Interface mutations in a minibinder designed against the ribose operon repressor

The target was the ribose operon repressor of Enterobacteriaceae, possibly represented here by a single domain. Its site comprised helices and loops bearing aliphatic and aromatic side chains, along with polar and charged ones.

Target sequence: MMDWAPFDGDSDLIQDNSLLGGDLATQYLIDKGHTRIACITGPLDKTPARLRLEGYRAAMKRAGLNIPDGYEVTGDFEFNGGFDAMRQLLSHPLRPQAVFTGNDAMAVGVYQALYQAELQVPQDIAVIGYDDIELASFMTPPLTTIHQPKVNWGSWRLMYSSIG

Starting minibinder, 78 residues: GFDEEEIEEDMEEAMEEALEHGSPQFFIFLFFKIAKKHFGIDMENFSELRRTRHYRRFMRIFRRYFRRFRRRLRRRRQ

This is the structural model for those sequences.
């Protein structure tokens, strides 16, 4: 089942928010001084997942930062996809300093993978999510995440947590 | 629709299972499964739960059990 609406003439103004959100999330990590930044995406057959990845790529390119092979890992917007993707990133010979996950649900899986590896957020790996679900504030430490406004393009914000 | 006693029973079971893993994140994962069971909402669509008329009651139950979980987790680590 699709979790996103297909493009339809009157609704197309809202769909570019995911690009800006992915860019903002990644720029935040860049502004904290991270250079090795990985991205765990949602399923790439879904437009929001593709746009958030493109936002990440845009921010990295603008900063002049390379994206090593294996730093873009496709997840599924769910716990298991985030968990498995983070384990894959932890096996990479060049460990990322920070990870942008394409939604908060995958970030829960990321936190579990880091917990099992005895790594701490943000000291060992910083994590930023997307959606600003209420549960992000209950994670240990609380998850920094992007709040995407539904009706106001100028109301983007970060929910502050462990990054800083 | 909203069966508070069944939801609380599910929360108690989730808390006990999460204590075996020692992880708040795993309790949050199990909470998503409870939301799917009772409201048909997957993790990726969790924001839609906010639109249900039962959201505040459901989250109140979650917060109560999450606090119990954290207290018991601290005791096990001592």
């Amino acid at each position: 089942m699709m979790d996103w609406a297909p493009f339809d003439g009157d609704s197309d103004l809202i769909q570019d928010n995911s690009l800006l959100g992915g860019d903002l999330a990644t720029q935040y990590l860049i502004d904290k001084g991270h250079t090795r930044i990985a991205c765990i995406t949602g399923p790439l057959d879904k437009t929001p997942a593709r746009l958030r990845l493109e936002g990440y790529r845009a921010a990295m390119k603008r900063a002049g930062l390379n994206i090593p092979d294996g730093y873009e890992v496709t997840g599924d917007f769910e716990f298991n996809g985030g968990f498995d993707a983070m384990r894959q990133l932890l096996s990479h010979p060049l460990r990322p300093q920070a990870v942008f996950t394409g939604n908060d649900a995958m970030a829960v899986g990321v936190y579990q993978a880091l917990y099992q590896a005895e790594l701490q957020v943000p000291q060992d790996i910083a994590v930023i999510g997307y959606d600003d679900i209420e549960l992000a504030s209950f994670m240990t430490p609380p998850l920094t995440t992007i709040h995407q406004p539904k009706v106001n393009w100028g109301s983007w914000r970060l929910m502050y947590s462990s990054i800083g | 629709g909203f069966d508070e006693e069944e939801i609380e029973e599910d929360m108690e079971e989730a808390m006990e299972e999460a204590l075996e893993h020692g992880s708040p994140q795993f309790f949050i994962f199990l909470f998503f499964k409870i939301a799917k069971k009772h409201f048909g909402i997957d993790m990726e669509n969790f924001s839609e739960l906010r639109r249900t008329r039962h959201y505040r009651r459901f989250m109140r139950i979650f917060r109560r059990y999450f606090r119990r979980f954290r207290r018991r987790l601290r005791r096990r680590r001592q």

All structures and binding outcomes were computed predictions, and none was tested experimentally. Each variant was made from, and compared with, the best design so far, termed the incumbent. Mutations were always in the binder and were carried forward only where stated.

Ser23Phe+Gln25Arg replaced a loop serine that hydrogen-bonded to target Gln112 and touched Tyr115, and a helix 2 glutamine lying against target Tyr111 and Gln112. With both in place, predicted binding was far worse. No reliable pose emerged, so the cause was uncertain, although phenylalanine could not have supplied the serine's hydrogen bond.

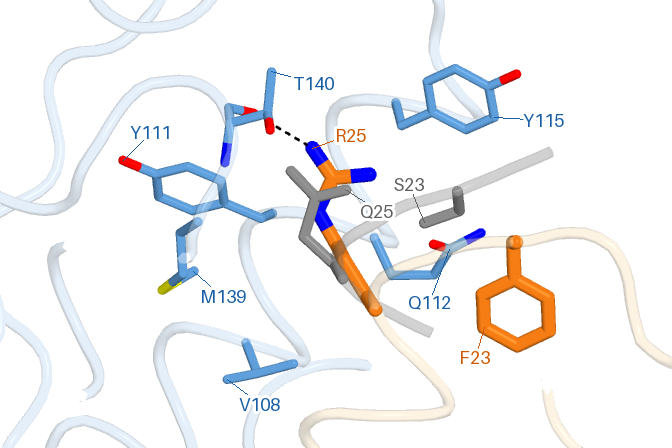
Ser23Phe+Gln25Arg, with old side chains in gray, new ones in orange, and target residues including Tyr111, Gln112 and Tyr115 in blue. Each close-up shows one of several predicted models, with close polar atoms joined by dashes; a bond that most other predictions lack is treated as absent in the text.

Phe29Met+Phe62Leu removed two rings, one in helix 2 against target Phe79 and one in helix 4 against target Leu135 and Phe138. Given this pair, binding was expected to be diminished. The binder could not be placed with confidence, and the two effects could not be separated.

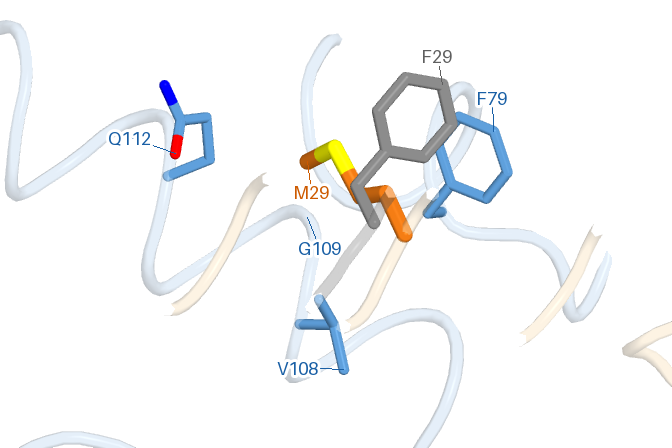
Phe29Met beside target Phe79, Val108 and Gln112.

Phe29Val alone shortened the side chain facing target Phe79. When it was introduced into the incumbent, modelled binding was weakened. Valine still reached Phe79, but binder Phe46 lost contact with target Leu135, suggesting that the ring helped seat the wider interface.

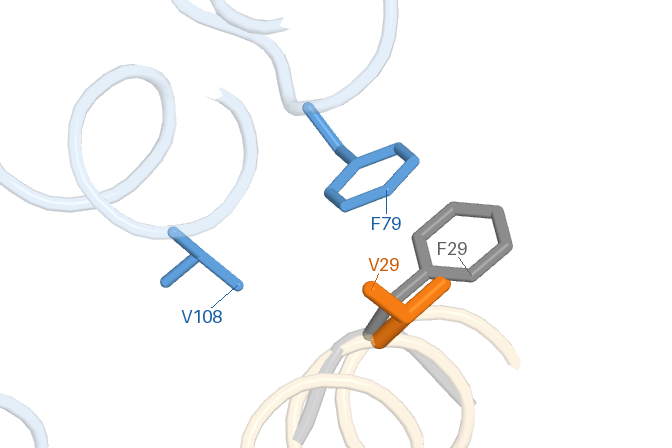
Phe29Val with target Phe79 and Val108.

Phe62Leu alone replaced the ring resting on target Leu135 and Phe138. With leucine in place, the design was predicted to bind worse. Leu62 kept only Phe138, and binder Ile28, Phe31 and Phe46 also parted from target Leu135. The ring probably held this hydrophobic cluster together.

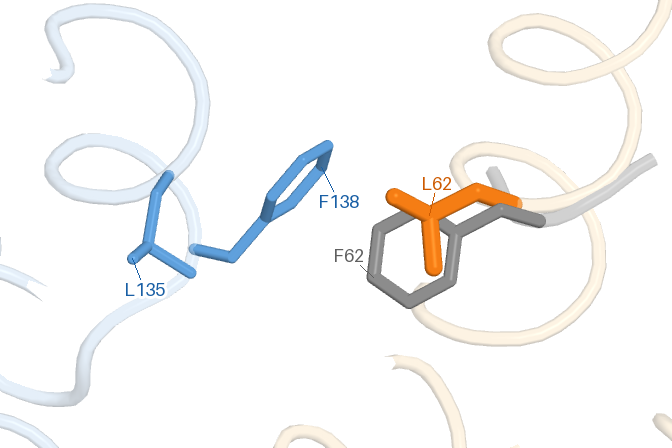
Phe62Leu with target Leu135 and Phe138.

Phe29Leu+Glu44Ile altered the partner of target Phe79 and a loop glutamate that formed a salt bridge with target Lys46, touched Phe77 and lay near Glu78. Given these mutations, expected binding was diminished. Leu29 retained Phe79, whereas Ile44 only grazed the target. Loss of the ring, the salt bridge or both may have been responsible.

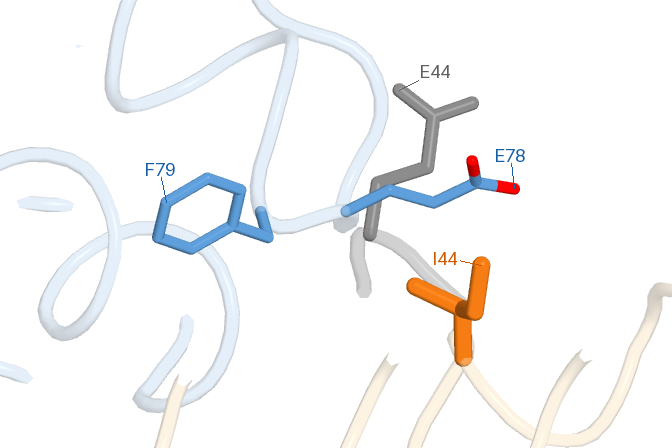
Glu44Ile near target Glu78 and Phe79, with the old binder superimposed on the new pose.

Phe66His changed a helix 4 residue lying against target Phe138. On its introduction, predicted binding was essentially unchanged. Histidine preserved the contact and added a hydrogen bond to the Phe138 backbone, while binder Ile28 lost target Leu135. A more polar ring thus appeared acceptable here.

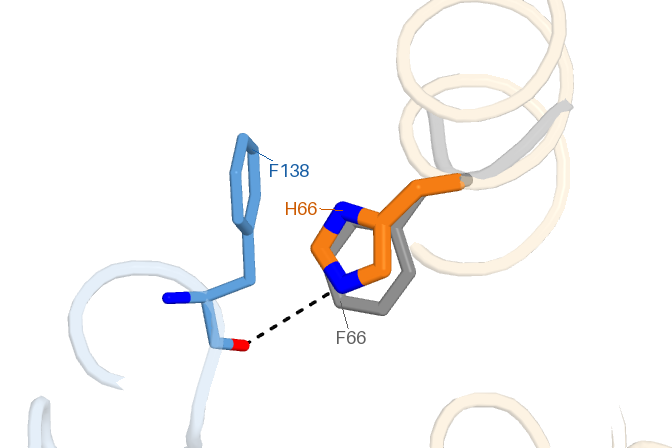
Phe66His beside target Phe138.

Ile28Trp+Phe29Val enlarged a helix 2 residue nestled among target Val108, Leu135, Phe138 and Met139, and shrank its neighbor on target Phe79. With both present, modelled binding was far worse. No dependable pose was obtained. Because the loss exceeded that for Phe29Val alone, tryptophan probably added to it, perhaps by crowding the site.

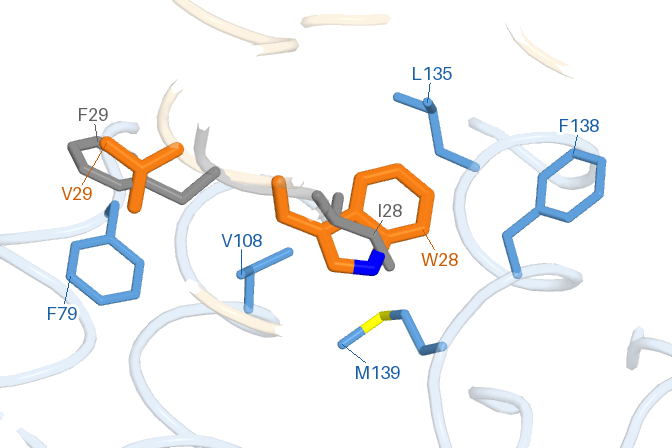
Ile28Trp+Phe29Val among target Phe79, Val108, Leu135, Phe138 and Met139.

Met43Gly removed a loop side chain that contacted target Glu78, Phe79 and Ala105. Given this mutation, binding was expected to be greatly improved, and the variant became the incumbent. The backbones of binder Gly43 and Glu44 both gained hydrogen bonds to target Glu78, and Glu44 now also rested against target Lys46. Glycine's small size and flexibility probably let the loop settle closer.

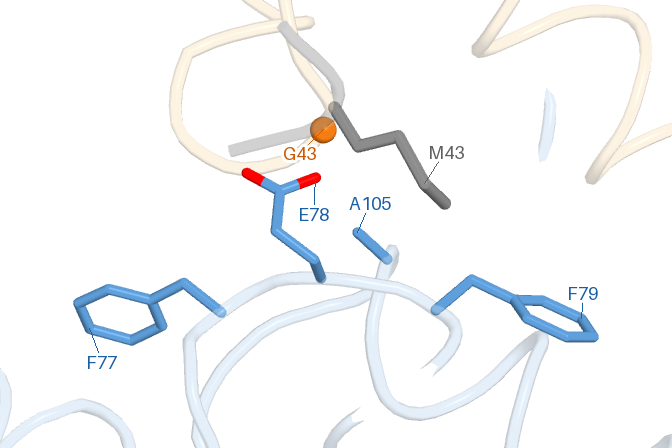
Met43Gly with target Phe77, Glu78, Phe79 and Ala105.

Phe46Met+Glu48Tyr changed helix 3, where the phenylalanine touched target Ile133 and Leu135 and the glutamate had no persistent partner. When the pair was introduced, predicted binding was weakened. Met46 kept both contacts and Tyr48 reached target Lys150, but binder Glu44 lost its backbone hydrogen bonds to target Phe77 and Glu78, although others formed elsewhere. Methionine may have covered the hydrophobic patch less well than a ring.

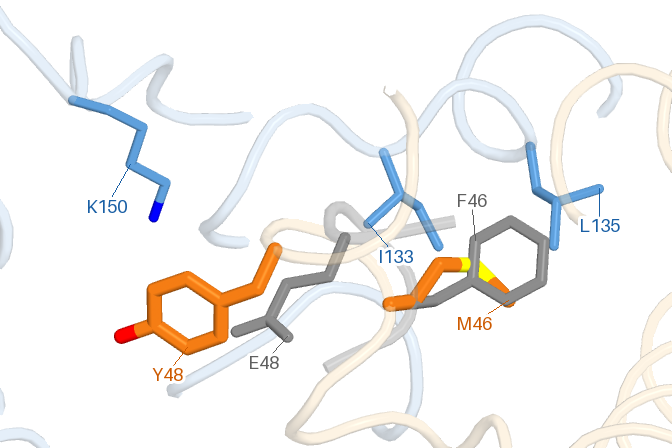
Phe46Met+Glu48Tyr with target Ile133, Leu135 and Lys150.

Gly43Ile+Phe66Met replaced the glycine hydrogen-bonded to target Glu78 and a ring on target Phe138. With these in place, the design was predicted to bind far worse. Ile43 touched target Glu78 and Ala105 without the backbone bond, and Met66 scarcely reached Phe138. Restored bulk plausibly held the loop away, though either mutation could have contributed.

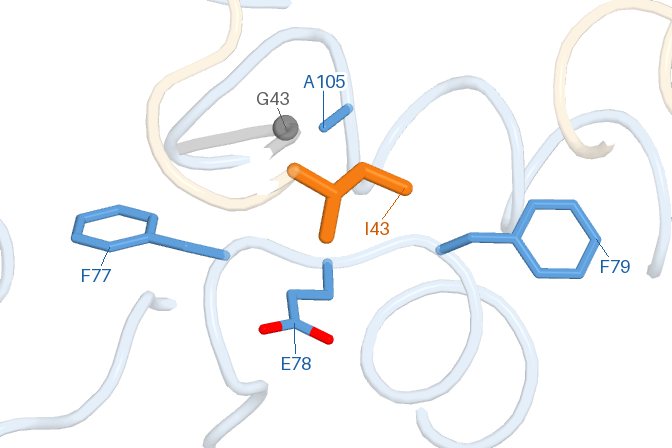
Gly43Ile with target Phe77, Glu78, Phe79 and Ala105.

Ser23Ile+Phe29Met altered the serine at target Gln112 and Tyr115 and the ring at target Phe79. Given both, expected binding was sharply diminished. The new side chains still met Tyr115 and Phe79, but hydrogen bonds were lost from binder position 23 to Gln112, from Gly22 to Tyr115 and from Glu44 to target Glu78. Removing the hydroxyl may have compounded removal of the ring.

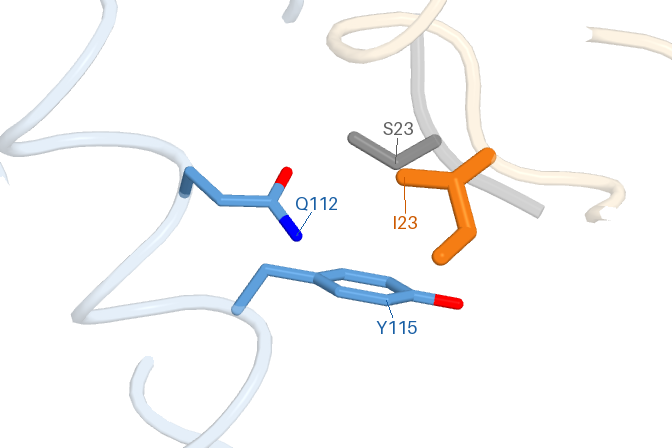
Ser23Ile beside target Gln112 and Tyr115.

Gln25Val+Met59Phe replaced a glutamine that touched target Tyr111 and Gln112 and hydrogen-bonded to the Thr140 backbone, and a helix 4 methionine against target Glu134. Once these were introduced, modelled binding was weakened. Val25 added target Val108 but lost the hydrogen bond, while Phe59 added target Leu135 and Phe138. The extra nonpolar contact apparently did not make up for what was removed.

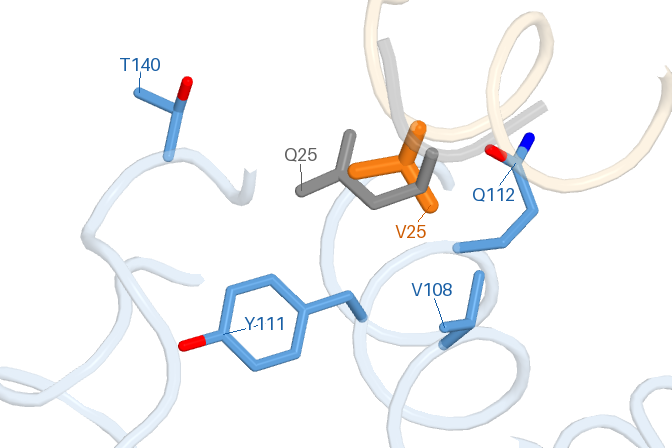
Gln25Val with target Val108, Tyr111, Gln112 and Thr140.

Phe32Asp+Phe62Glu substituted acids for a helix 2 ring contacting target Ala105, Val108, Ile133 and Leu135, and the ring on target Leu135 and Phe138. With both in place, predicted binding was far worse. No trustworthy pose resulted, but burying carboxylates against this nonpolar surface would probably be costly.

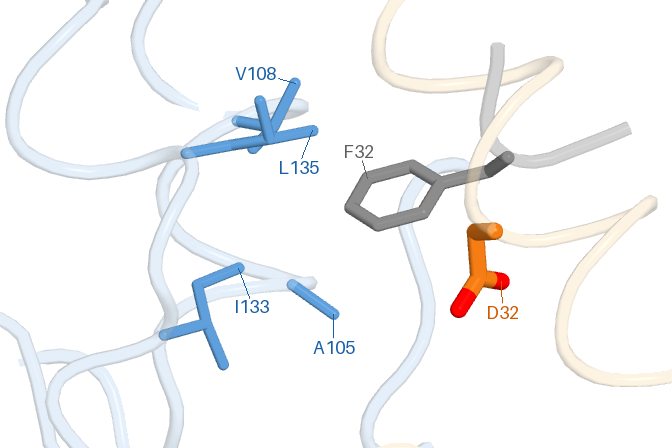
Phe32Asp among target Ala105, Val108, Ile133 and Leu135.

Ser23Thr+Phe32Met changed the serine at target Gln112 and Tyr115, together with the same helix 2 ring. Given this pair, binding was expected to improve, and both mutations were carried forward. Thr23 preserved the serine's interactions, and Met32 retained target Ala105 and Leu135. Binder Gln25 and Gly43 gained hydrogen bonds to target Gln112 and Asn103, respectively, while Gly22 and Glu44 lost theirs. Keeping the hydroxyl and the hydrophobic character probably mattered, but the contacts did not clearly explain the gain.

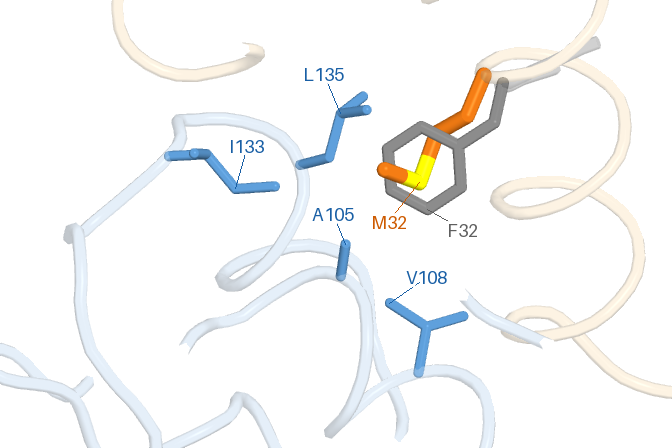
Phe32Met among target Ala105, Val108, Ile133 and Leu135.

Phe46Trp+Arg50Glu enlarged the ring on target Ile133 and Leu135 and reversed the charge of a helix 3 residue that only brushed target Asp132 and His147. When they were introduced, predicted binding improved, and the variant became the incumbent. Trp46 kept both contacts, while Glu50 touched target Ile133 and hydrogen-bonded to the Glu134 backbone. The broader ring, the new bond or both may have outweighed repulsion between Glu50 and target Glu134.

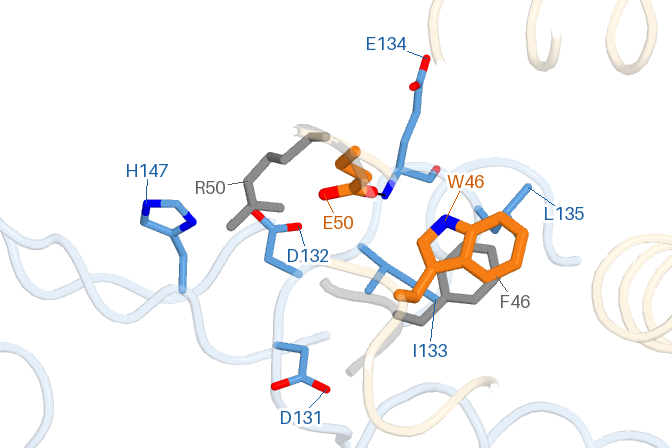
Phe46Trp+Arg50Glu with target Asp132, Ile133, Glu134, Leu135 and His147.

Gln25Val+Met59Phe then recurred in the new incumbent. Here Gln25 hydrogen-bonded to target Gln112 and the Tyr111 backbone and touched Met139, while Met59 already reached target Glu134, Leu135 and Phe138. With the pair in place, modelled binding was about the same. Nonpolar contacts persisted, but the glutamine's bonds disappeared, as did the salt bridge from binder Arg63 to target Glu134. The contacts did not reveal why the pair was now tolerated.

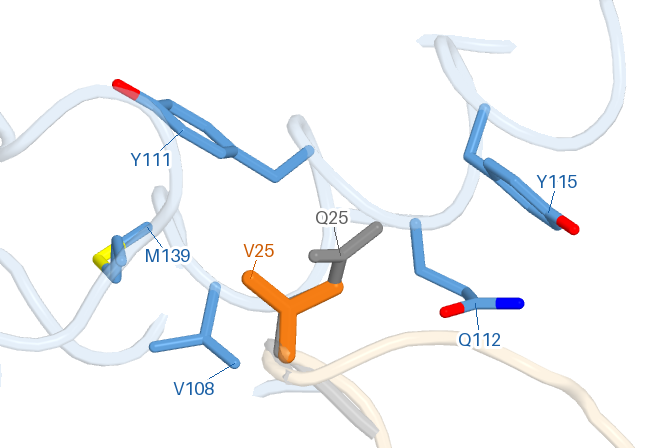
Gln25Val with target Tyr111, Gln112 and Met139.

Pro24Asp+Arg63Trp replaced a helix 2 proline that skimmed target Phe138 and Thr140, and the helix 4 arginine that paired with target Glu134 and touched Phe138. Given these mutations, expected binding was essentially unaltered. Asp24 hydrogen-bonded to Thr140, and Trp63 kept Phe138 without the salt bridge, so gain and loss may have balanced.

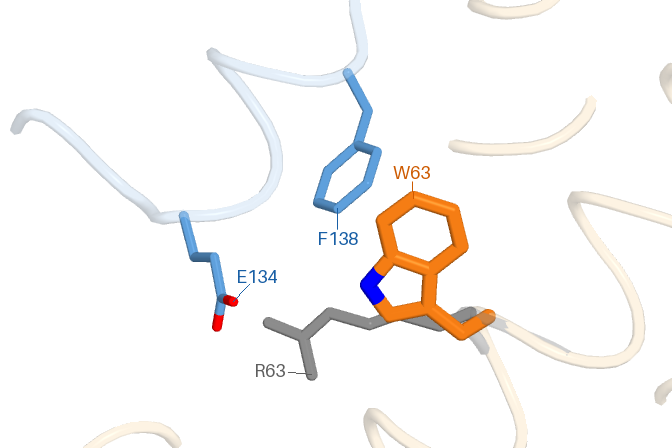
Arg63Trp beside target Glu134 and Phe138.

The best design overall carried Ser23Thr+Phe32Met+Met43Gly+Phe46Trp+Arg50Glu. Its interface was modelled with confidence, and it was predicted to bind far better than the starting design.

Final sequence: GFDEEEIEEDMEEAMEEALEHGTPQFFIFLFMKIAKKHFGIDGENWSELERTRHYRRFMRIFRRYFRRFRRRLRRRRQ

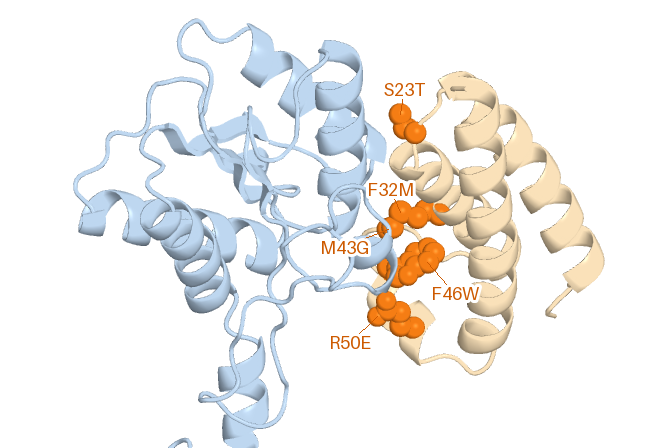
The final complex, with the target in pale blue, the binder in pale orange and side chains that differ from the start as orange spheres.

Taken together, the predictions favored hydrophobic coverage of target Phe79, Val108, Ile133, Leu135 and Phe138. On the binder, this meant phenylalanine at positions 29 and 62, each supported by a single mutation. Paired mutations pointed less firmly to isoleucine at 28, a nonpolar residue at 32 and a large aromatic at 46. Around this core, the predictions favored glycine at 43 for backbone bonding to target Glu78 and, more tentatively, a small hydroxyl side chain at 23 for target Gln112 and glutamate at 50 for the target Glu134 backbone. Binder positions 24, 63 and 66 tolerated some change, whereas the pair at 25 and 59 depended on context. The features to avoid, on these predictions, were bulk at 43, oversized side chains at 28, hydrophobic residues at 23, acids in the nonpolar core, and loss of the rings at 29 and 62.